User: The target is a sporulation initiation factor Spo0A C-terminal domain-containing protein: METEIYFLLHSLGIGAKYRGFRYLAYGIALCMEDEDYLLRVSKTLYPKIAQTFQVSSSCVERDIRTAISVCWTRGNRDLLFSLSVHPVLTKPTNSEFFDILSSYIKYYRAFPACRQEA

The starting design is a 91-residue minibinder: MPLFLERGGKLNKKETKEELADSKKRFIDIKAFIATMYVMQAVGIVKVFLKTGDKKKALRDLEGSREFHGQRLKRAEDNFLLNMKAIVAAA

Where do they meet?

Model: All structures and binding effects here are computed, with nothing measured at the bench. Binder helices 2 and 3 cover a hydrophobic target patch including Phe7, Leu79, Tyr104 and Tyr108. The target's polar Asn76 and Asp78 lie to one side, and its loop from Phe111 to Gln116 to the other.

User: Each step is compared with the best design so far, the reference. Judge the V48H, A76T variant: does predicted binding drop?

Model: Yes, it drops. In binder helix 2, Val48 rests against target Ala113, whereas histidine only grazes Pro112. Binder position 76 brushes target Ser82 either way. Lost nonpolar packing may be responsible, but neither mutation is tested alone.

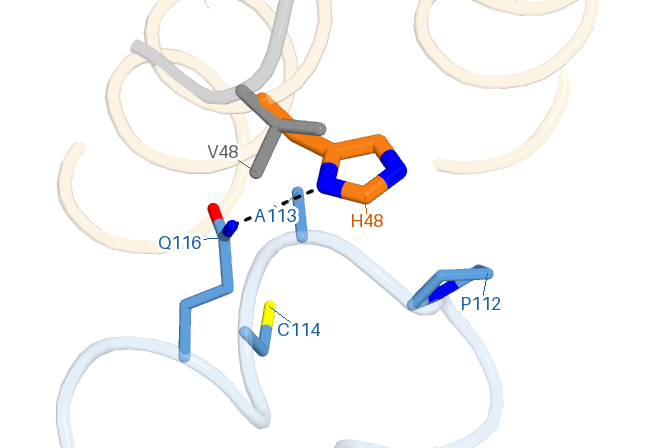
V48H beside target Pro112 and Ala113, with the old side chain gray, the new one orange and target residues blue. Only one of the repeated predictions is pictured each time, with dashes for its possible hydrogen bonds; the text goes by what most predictions agree on, which may be fewer bonds.

User: Would Q41V, K51Y and G64F leave it binding any differently?

Model: Yes, far more weakly, by prediction. Binder Gln41, in helix 2, hydrogen-bonds to the backbone of target Tyr108 and contacts Phe111 and Cys114. Valine's side chain cannot make that bond, and the other mutations add rings where contact was marginal. The variant has no reliable placement, so its contacts are unknown.

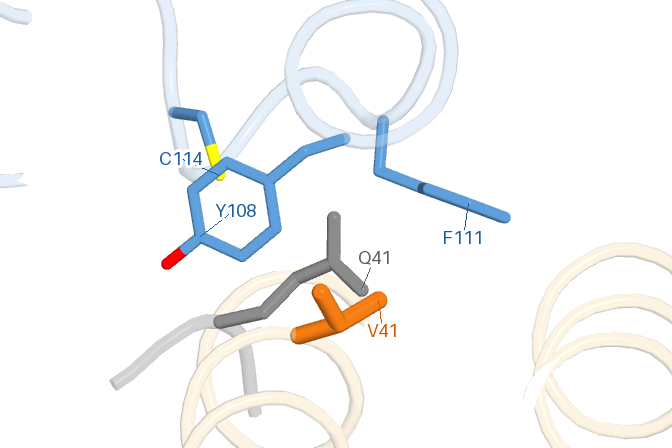
Q41V with target Tyr108, Phe111 and Cys114.

User: What's the predicted effect of M37I with R75N?

Model: Negative, strongly so. Binder Met37 lies against target Glu4, Phe7 and Tyr108, while Arg75 in binder helix 3 bonds to the target backbone at Phe81 and Ser84. No dependable complex emerges; branched isoleucine and short asparagine may lack the reach.

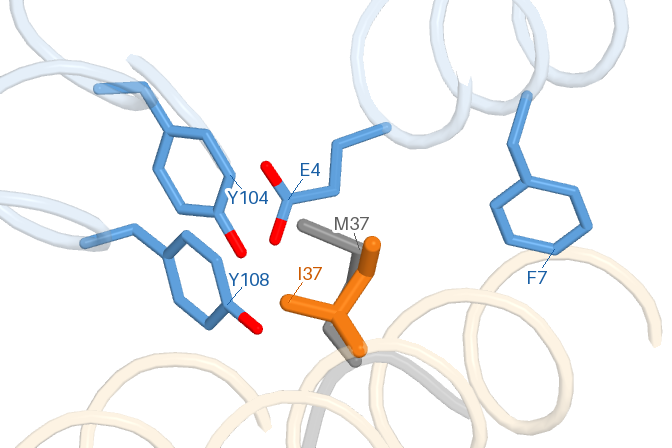
M37I with target Glu4, Phe7, Tyr104 and Tyr108.

User: Does the I30F, Q41I variant still hold on as well?

Model: No, it is predicted to hold far less well, and its position is uncertain. Binder Ile30 fits against target Asn76, Asp78 and Leu79, where a ring may be too bulky. Q41I also removes the amide that bonds to target Tyr108.

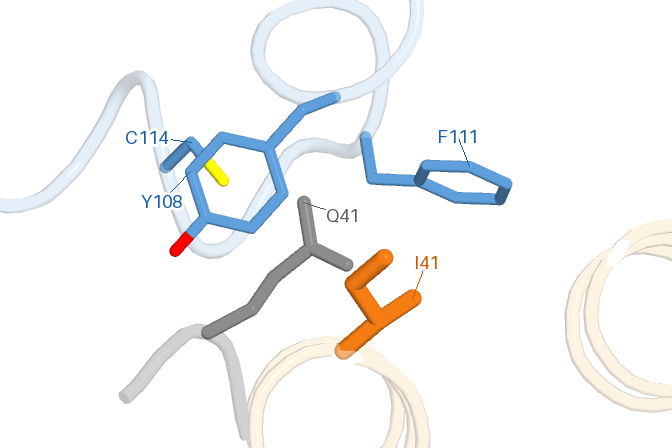
Q41I with target Tyr108, Phe111 and Cys114.

User: Judge L3P with R75A: does binding drop?

Model: Yes, computed binding drops steeply, leaving no trustworthy arrangement. Binder Leu3 leans on target Arg77, and proline could disturb the start of helix 1. Alanine cannot replace binder Arg75's hydrogen bonds. Either could matter.

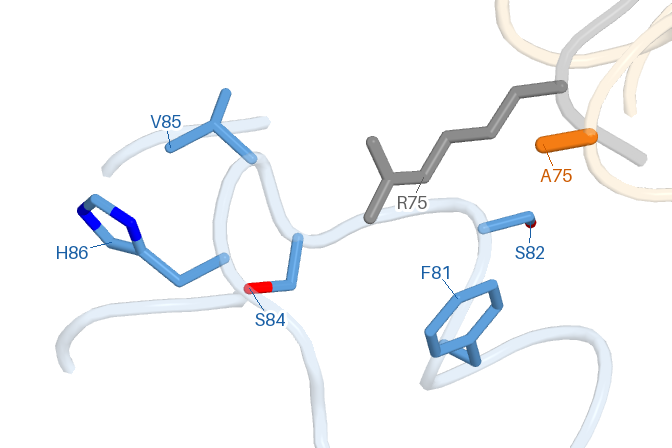
R75A with target Phe81, Ser82 and Ser84.

User: Would G44F, R72W and R75I change how it binds?

Model: Yes, it is expected to bind far more weakly. Binder Gly44 skims target Ala113 and Cys114, and binder Arg72 lies on target Tyr104. Large rings may crowd those spots while Ile75 forfeits the backbone bonds, though no clear structure confirms this.

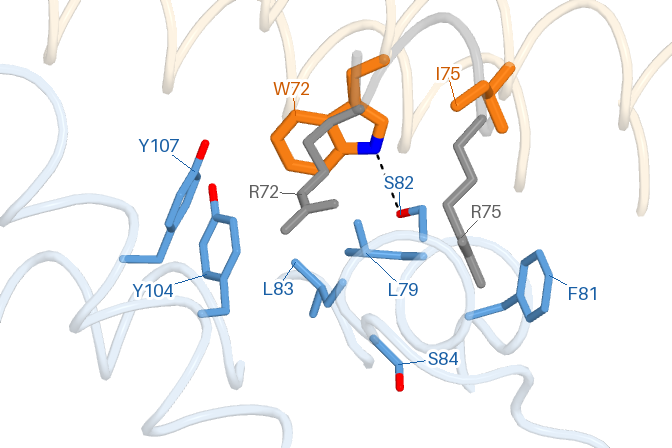
R72W and R75I with target Phe81, Ser82, Ser84 and Tyr104.

User: What's the effect of Q41L, G64F and R75Y?

Model: Negative, in the prediction. Binder positions 41 and 75 lose the groups that bond to the target backbone, and position 64 gains a ring near target Phe111. The placement is unresolved, so contacts cannot explain why this loss is milder than the previous one.

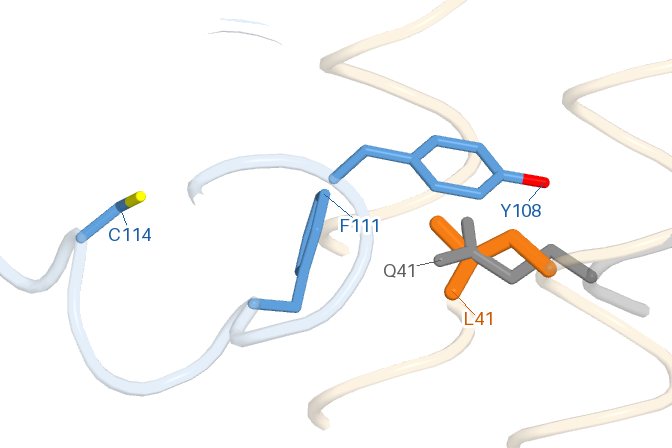
Q41L with target Tyr108, Phe111 and Cys114.

User: Does the L3F, Q41N, K47Q variant hold on as well as the reference?

Model: Yes, about as well, as modelled. Binder Phe3 still meets target Arg77, and position 47 has no lasting contact. Binder Asn41 keeps the bond to target Tyr108's backbone while letting go of Phe111 and Cys114, suggesting the amide matters more than its reach. The starting design remains the reference.

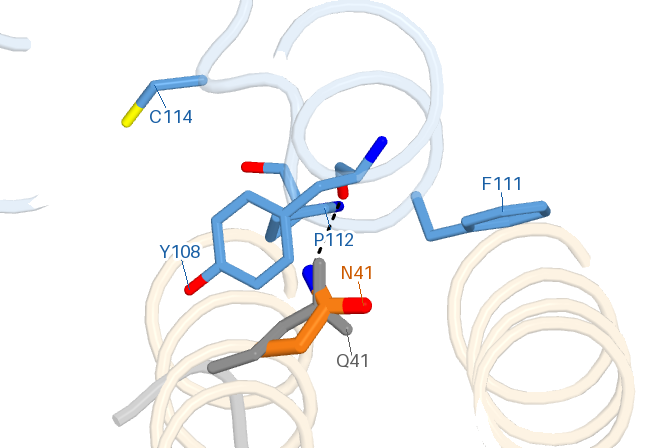
Q41N with target Tyr108, Phe111, Pro112 and Cys114.

User: Judge R26Y with F33M: does binding drop?

Model: Yes, predicted binding falls sharply, with no settled complex. In binder helix 2, Arg26 forms a salt bridge with target Asp78, and Phe33 nestles among target Phe7, Leu8, Ser11, Leu79 and Tyr104. Tyrosine removes the charge, and flexible methionine probably fills that hollow less well.

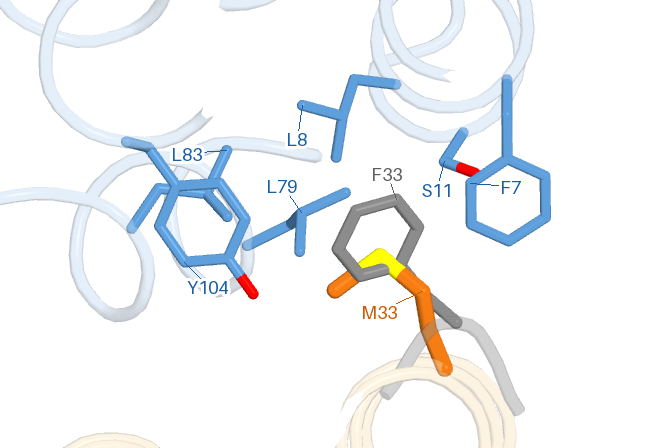
F33M with target Phe7, Leu8, Leu79 and Tyr104.

User: Would E6D with R26K bind any differently?

Model: No, essentially no differently in the prediction, so the reference stays. Binder Lys26 loses the salt bridge to target Asp78, but keeps the main-chain bond to Asn76 and adds a bond to Gly75's backbone, perhaps an even trade. E6D gives up only a faint touch on target Leu89.

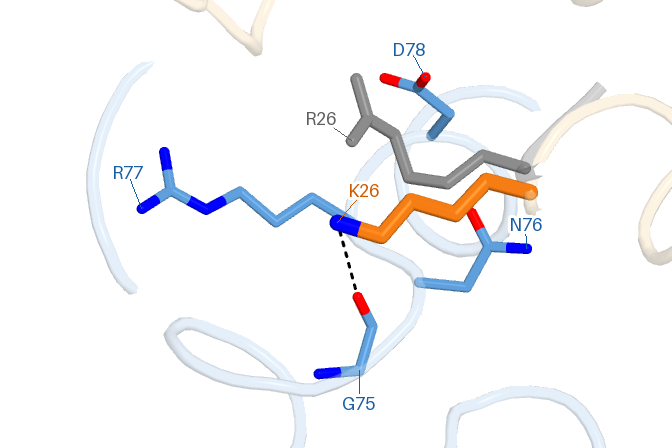
R26K with target Gly75, Asn76 and Asp78.

User: What's the effect of Q41N with R72K?

Model: Positive, as computed, and both enter the reference. Binder Lys72 retains the packing on target Tyr104 and adds a bond to Leu83's backbone. Binder Asn41 narrows its contacts to target Tyr108, now bonding through its own backbone, and binder Asp61 gains target Pro112. Q41N appeared earlier in a neutral step, which hints at Lys72 without isolating it.

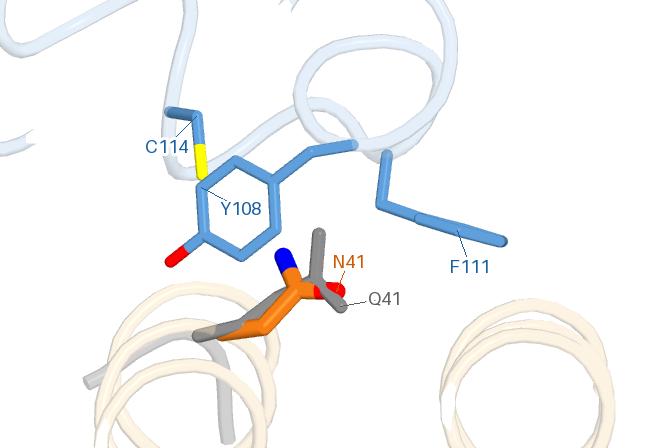
Q41N with target Tyr108, Phe111 and Cys114.

User: Does the N41H variant still hold on as well?

Model: No, it is predicted to hold less well. Binder His41 keeps the target Tyr108 contacts and adds Phe111, but binder Phe68 loses that same ring, and binder Met40 loses target Glu4. Histidine's bulk may unsettle the surrounding packing.

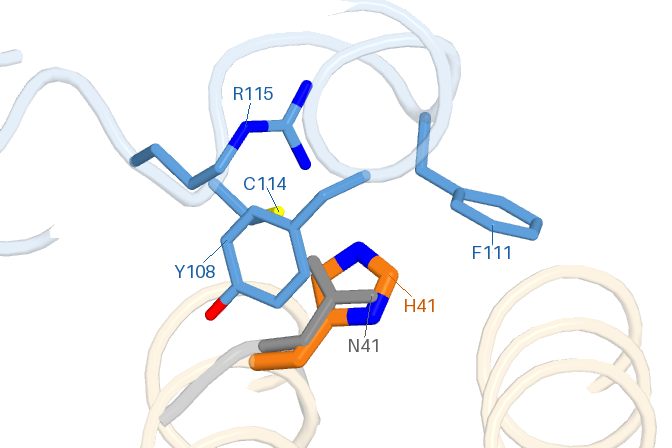
N41H with target Tyr108, Phe111 and Cys114.

User: Judge L3A with R26I: does binding drop?

Model: Yes, modelled binding drops heavily, and the binder cannot be placed reliably. Alanine offers target Arg77 less surface than leucine does, and isoleucine puts a nonpolar group where arginine paired with target Asp78. Both plausibly contribute.

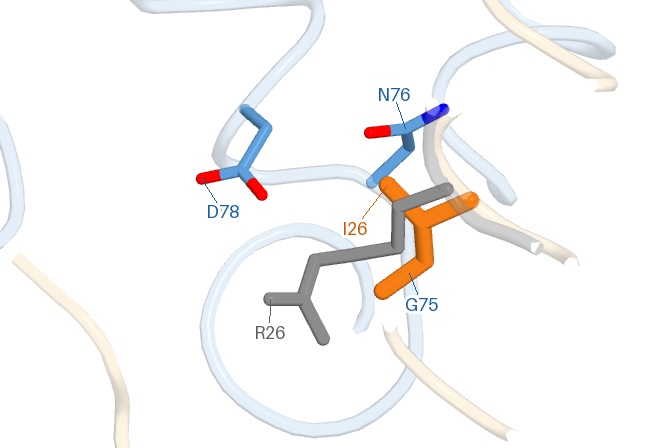
R26I with target Gly75, Asn76 and Asp78.

User: Would F33G, I45M and R75P leave it binding differently?

Model: Yes, far more weakly, by prediction, with no credible complex. Glycine removes the ring filling the target's hydrophobic hollow, while proline ends binder Arg75's bonds and probably distorts helix 3. Binder Ile45 only grazes target Ala113, making it a less likely cause.

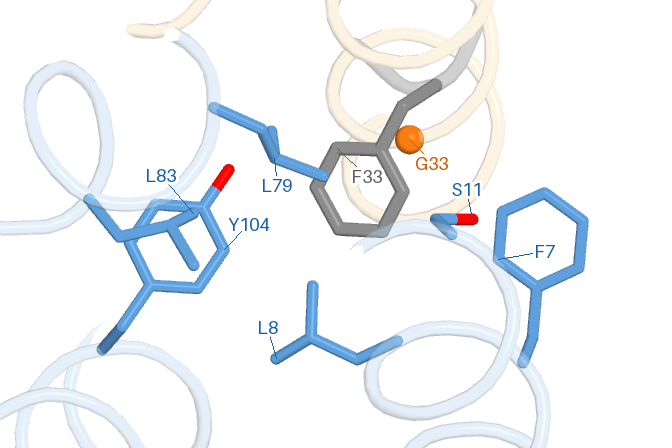
F33G with target Phe7, Leu8, Leu79 and Tyr104.

User: What's the effect of I30S alone?

Model: Positive for predicted binding, so it joins the reference. Binder Ile30 pressed a nonpolar group against target Asn76 and Asp78. Serine hydrogen-bonds to that Asn76 and still touches target Leu79, while binder Phe33 gains target Leu83. A small hydroxyl seems better suited to this polar rim.

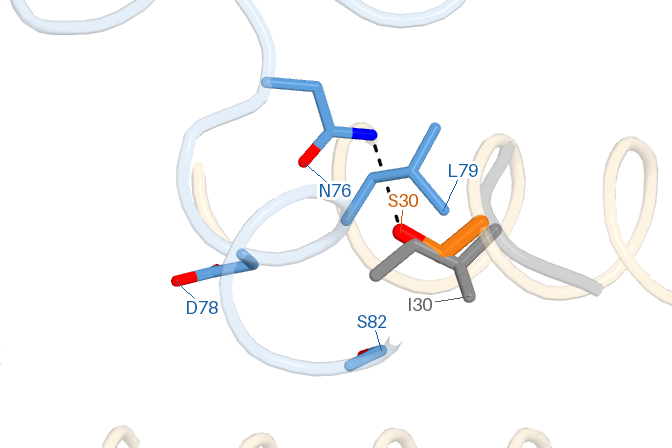
I30S with target Asn76, Asp78 and Leu79.

User: Does the K47Q, R66K, R75K variant hold on as well as before?

Model: Yes, and even better, as computed; all three carry forward. Binder Lys75 keeps arginine's contact with target Ser82 and bond to Ser84's backbone, and adds packing on Phe81. Binder Gln47 now brushes target Cys114, while position 66 stays off the interface. Binder Met40 and Asn41 gain bonds to the target backbone at Cys114 and Pro112 respectively, though binder Met37 loses its bond to target Tyr108. No single mutation can take the credit.

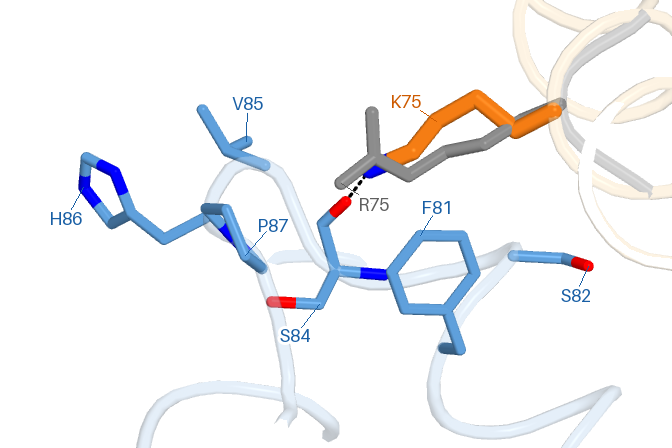
R75K with target Phe81, Ser82 and Ser84.

User: Judge R26S, V43F and H69V: does binding drop?

Model: Yes, the predicted drop is large. Serine cannot reproduce binder Arg26's salt bridge. Binder Val43 rests on target Cys114 and binder His69 on target Tyr108, so enlarging one and shrinking the other may spoil the fit. The new geometry is too uncertain to tell.

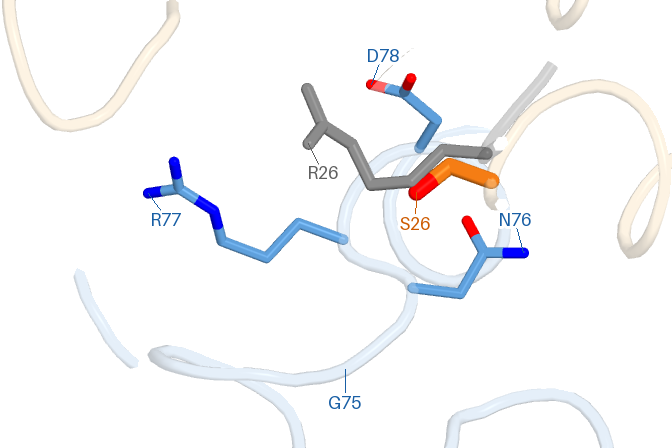
R26S with target Gly75, Asn76 and Asp78.

User: Would M40L, K72F and A76S bind any differently?

Model: Yes, far more weakly as modelled, and the binder shifts. Binder Met40 lies along target Cys114, Arg115 and Gln116, whereas leucine merely skims Tyr108. Binder Phe72 keeps the packing on target Leu83 and Tyr104 but loses lysine's hydrogen bond. Either loss could be responsible; binder position 76 still only brushes target Ser82.

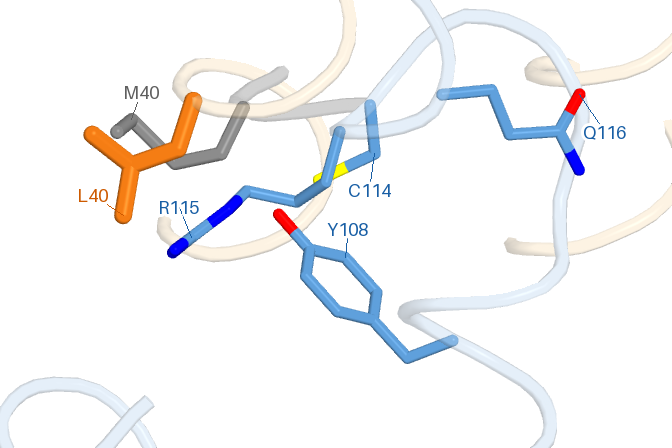
M40L with target Tyr108, Cys114, Arg115 and Gln116.

User: Which design is best overall?

Model: The one carrying I30S, Q41N, K47Q, R66K, R72K and R75K. It is predicted to bind far better than the start, with a confidently modelled interface: MPLFLERGGKLNKKETKEELADSKKRFIDSKAFIATMYVMNAVGIVQVFLKTGDKKKALRDLEGSKEFHGQKLKKAEDNFLLNMKAIVAAA

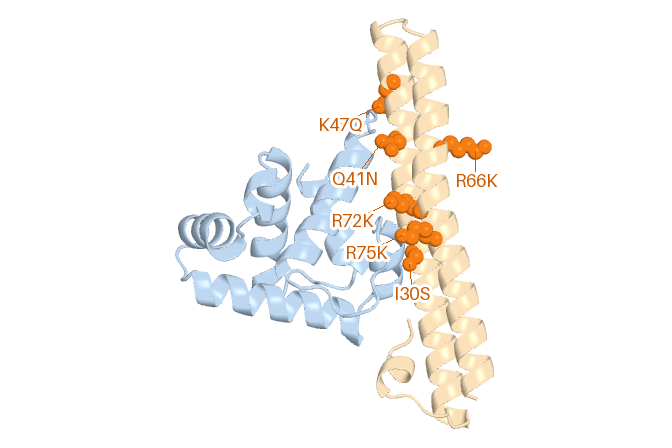
The final complex, with the target pale blue, the binder pale orange and side chains that differ from the start as orange spheres.

User: What does this target want from a binder?

Model: The predictions favor a hydrophobic center flanked by hydrogen bonds. Binder Phe33, Met37 and Phe68 cover the patch around target Phe7, Tyr104 and Tyr108, while binder Met40 follows the target loop at Cys114.

Around that center, they favor arginine or lysine at binder position 26, near target Asn76 and Asp78, and lysines at 72 and 75 to reach the target backbone. Single mutations give the cleanest evidence: serine beats isoleucine at binder position 30, and asparagine beats histidine at 41.

The combined steps, which cannot assign individual blame, argue against replacing binder Phe33, putting nonpolar side chains at 41, placing aromatic rings at 30 or 72, and removing the long, positively charged side chains at 26 or 75.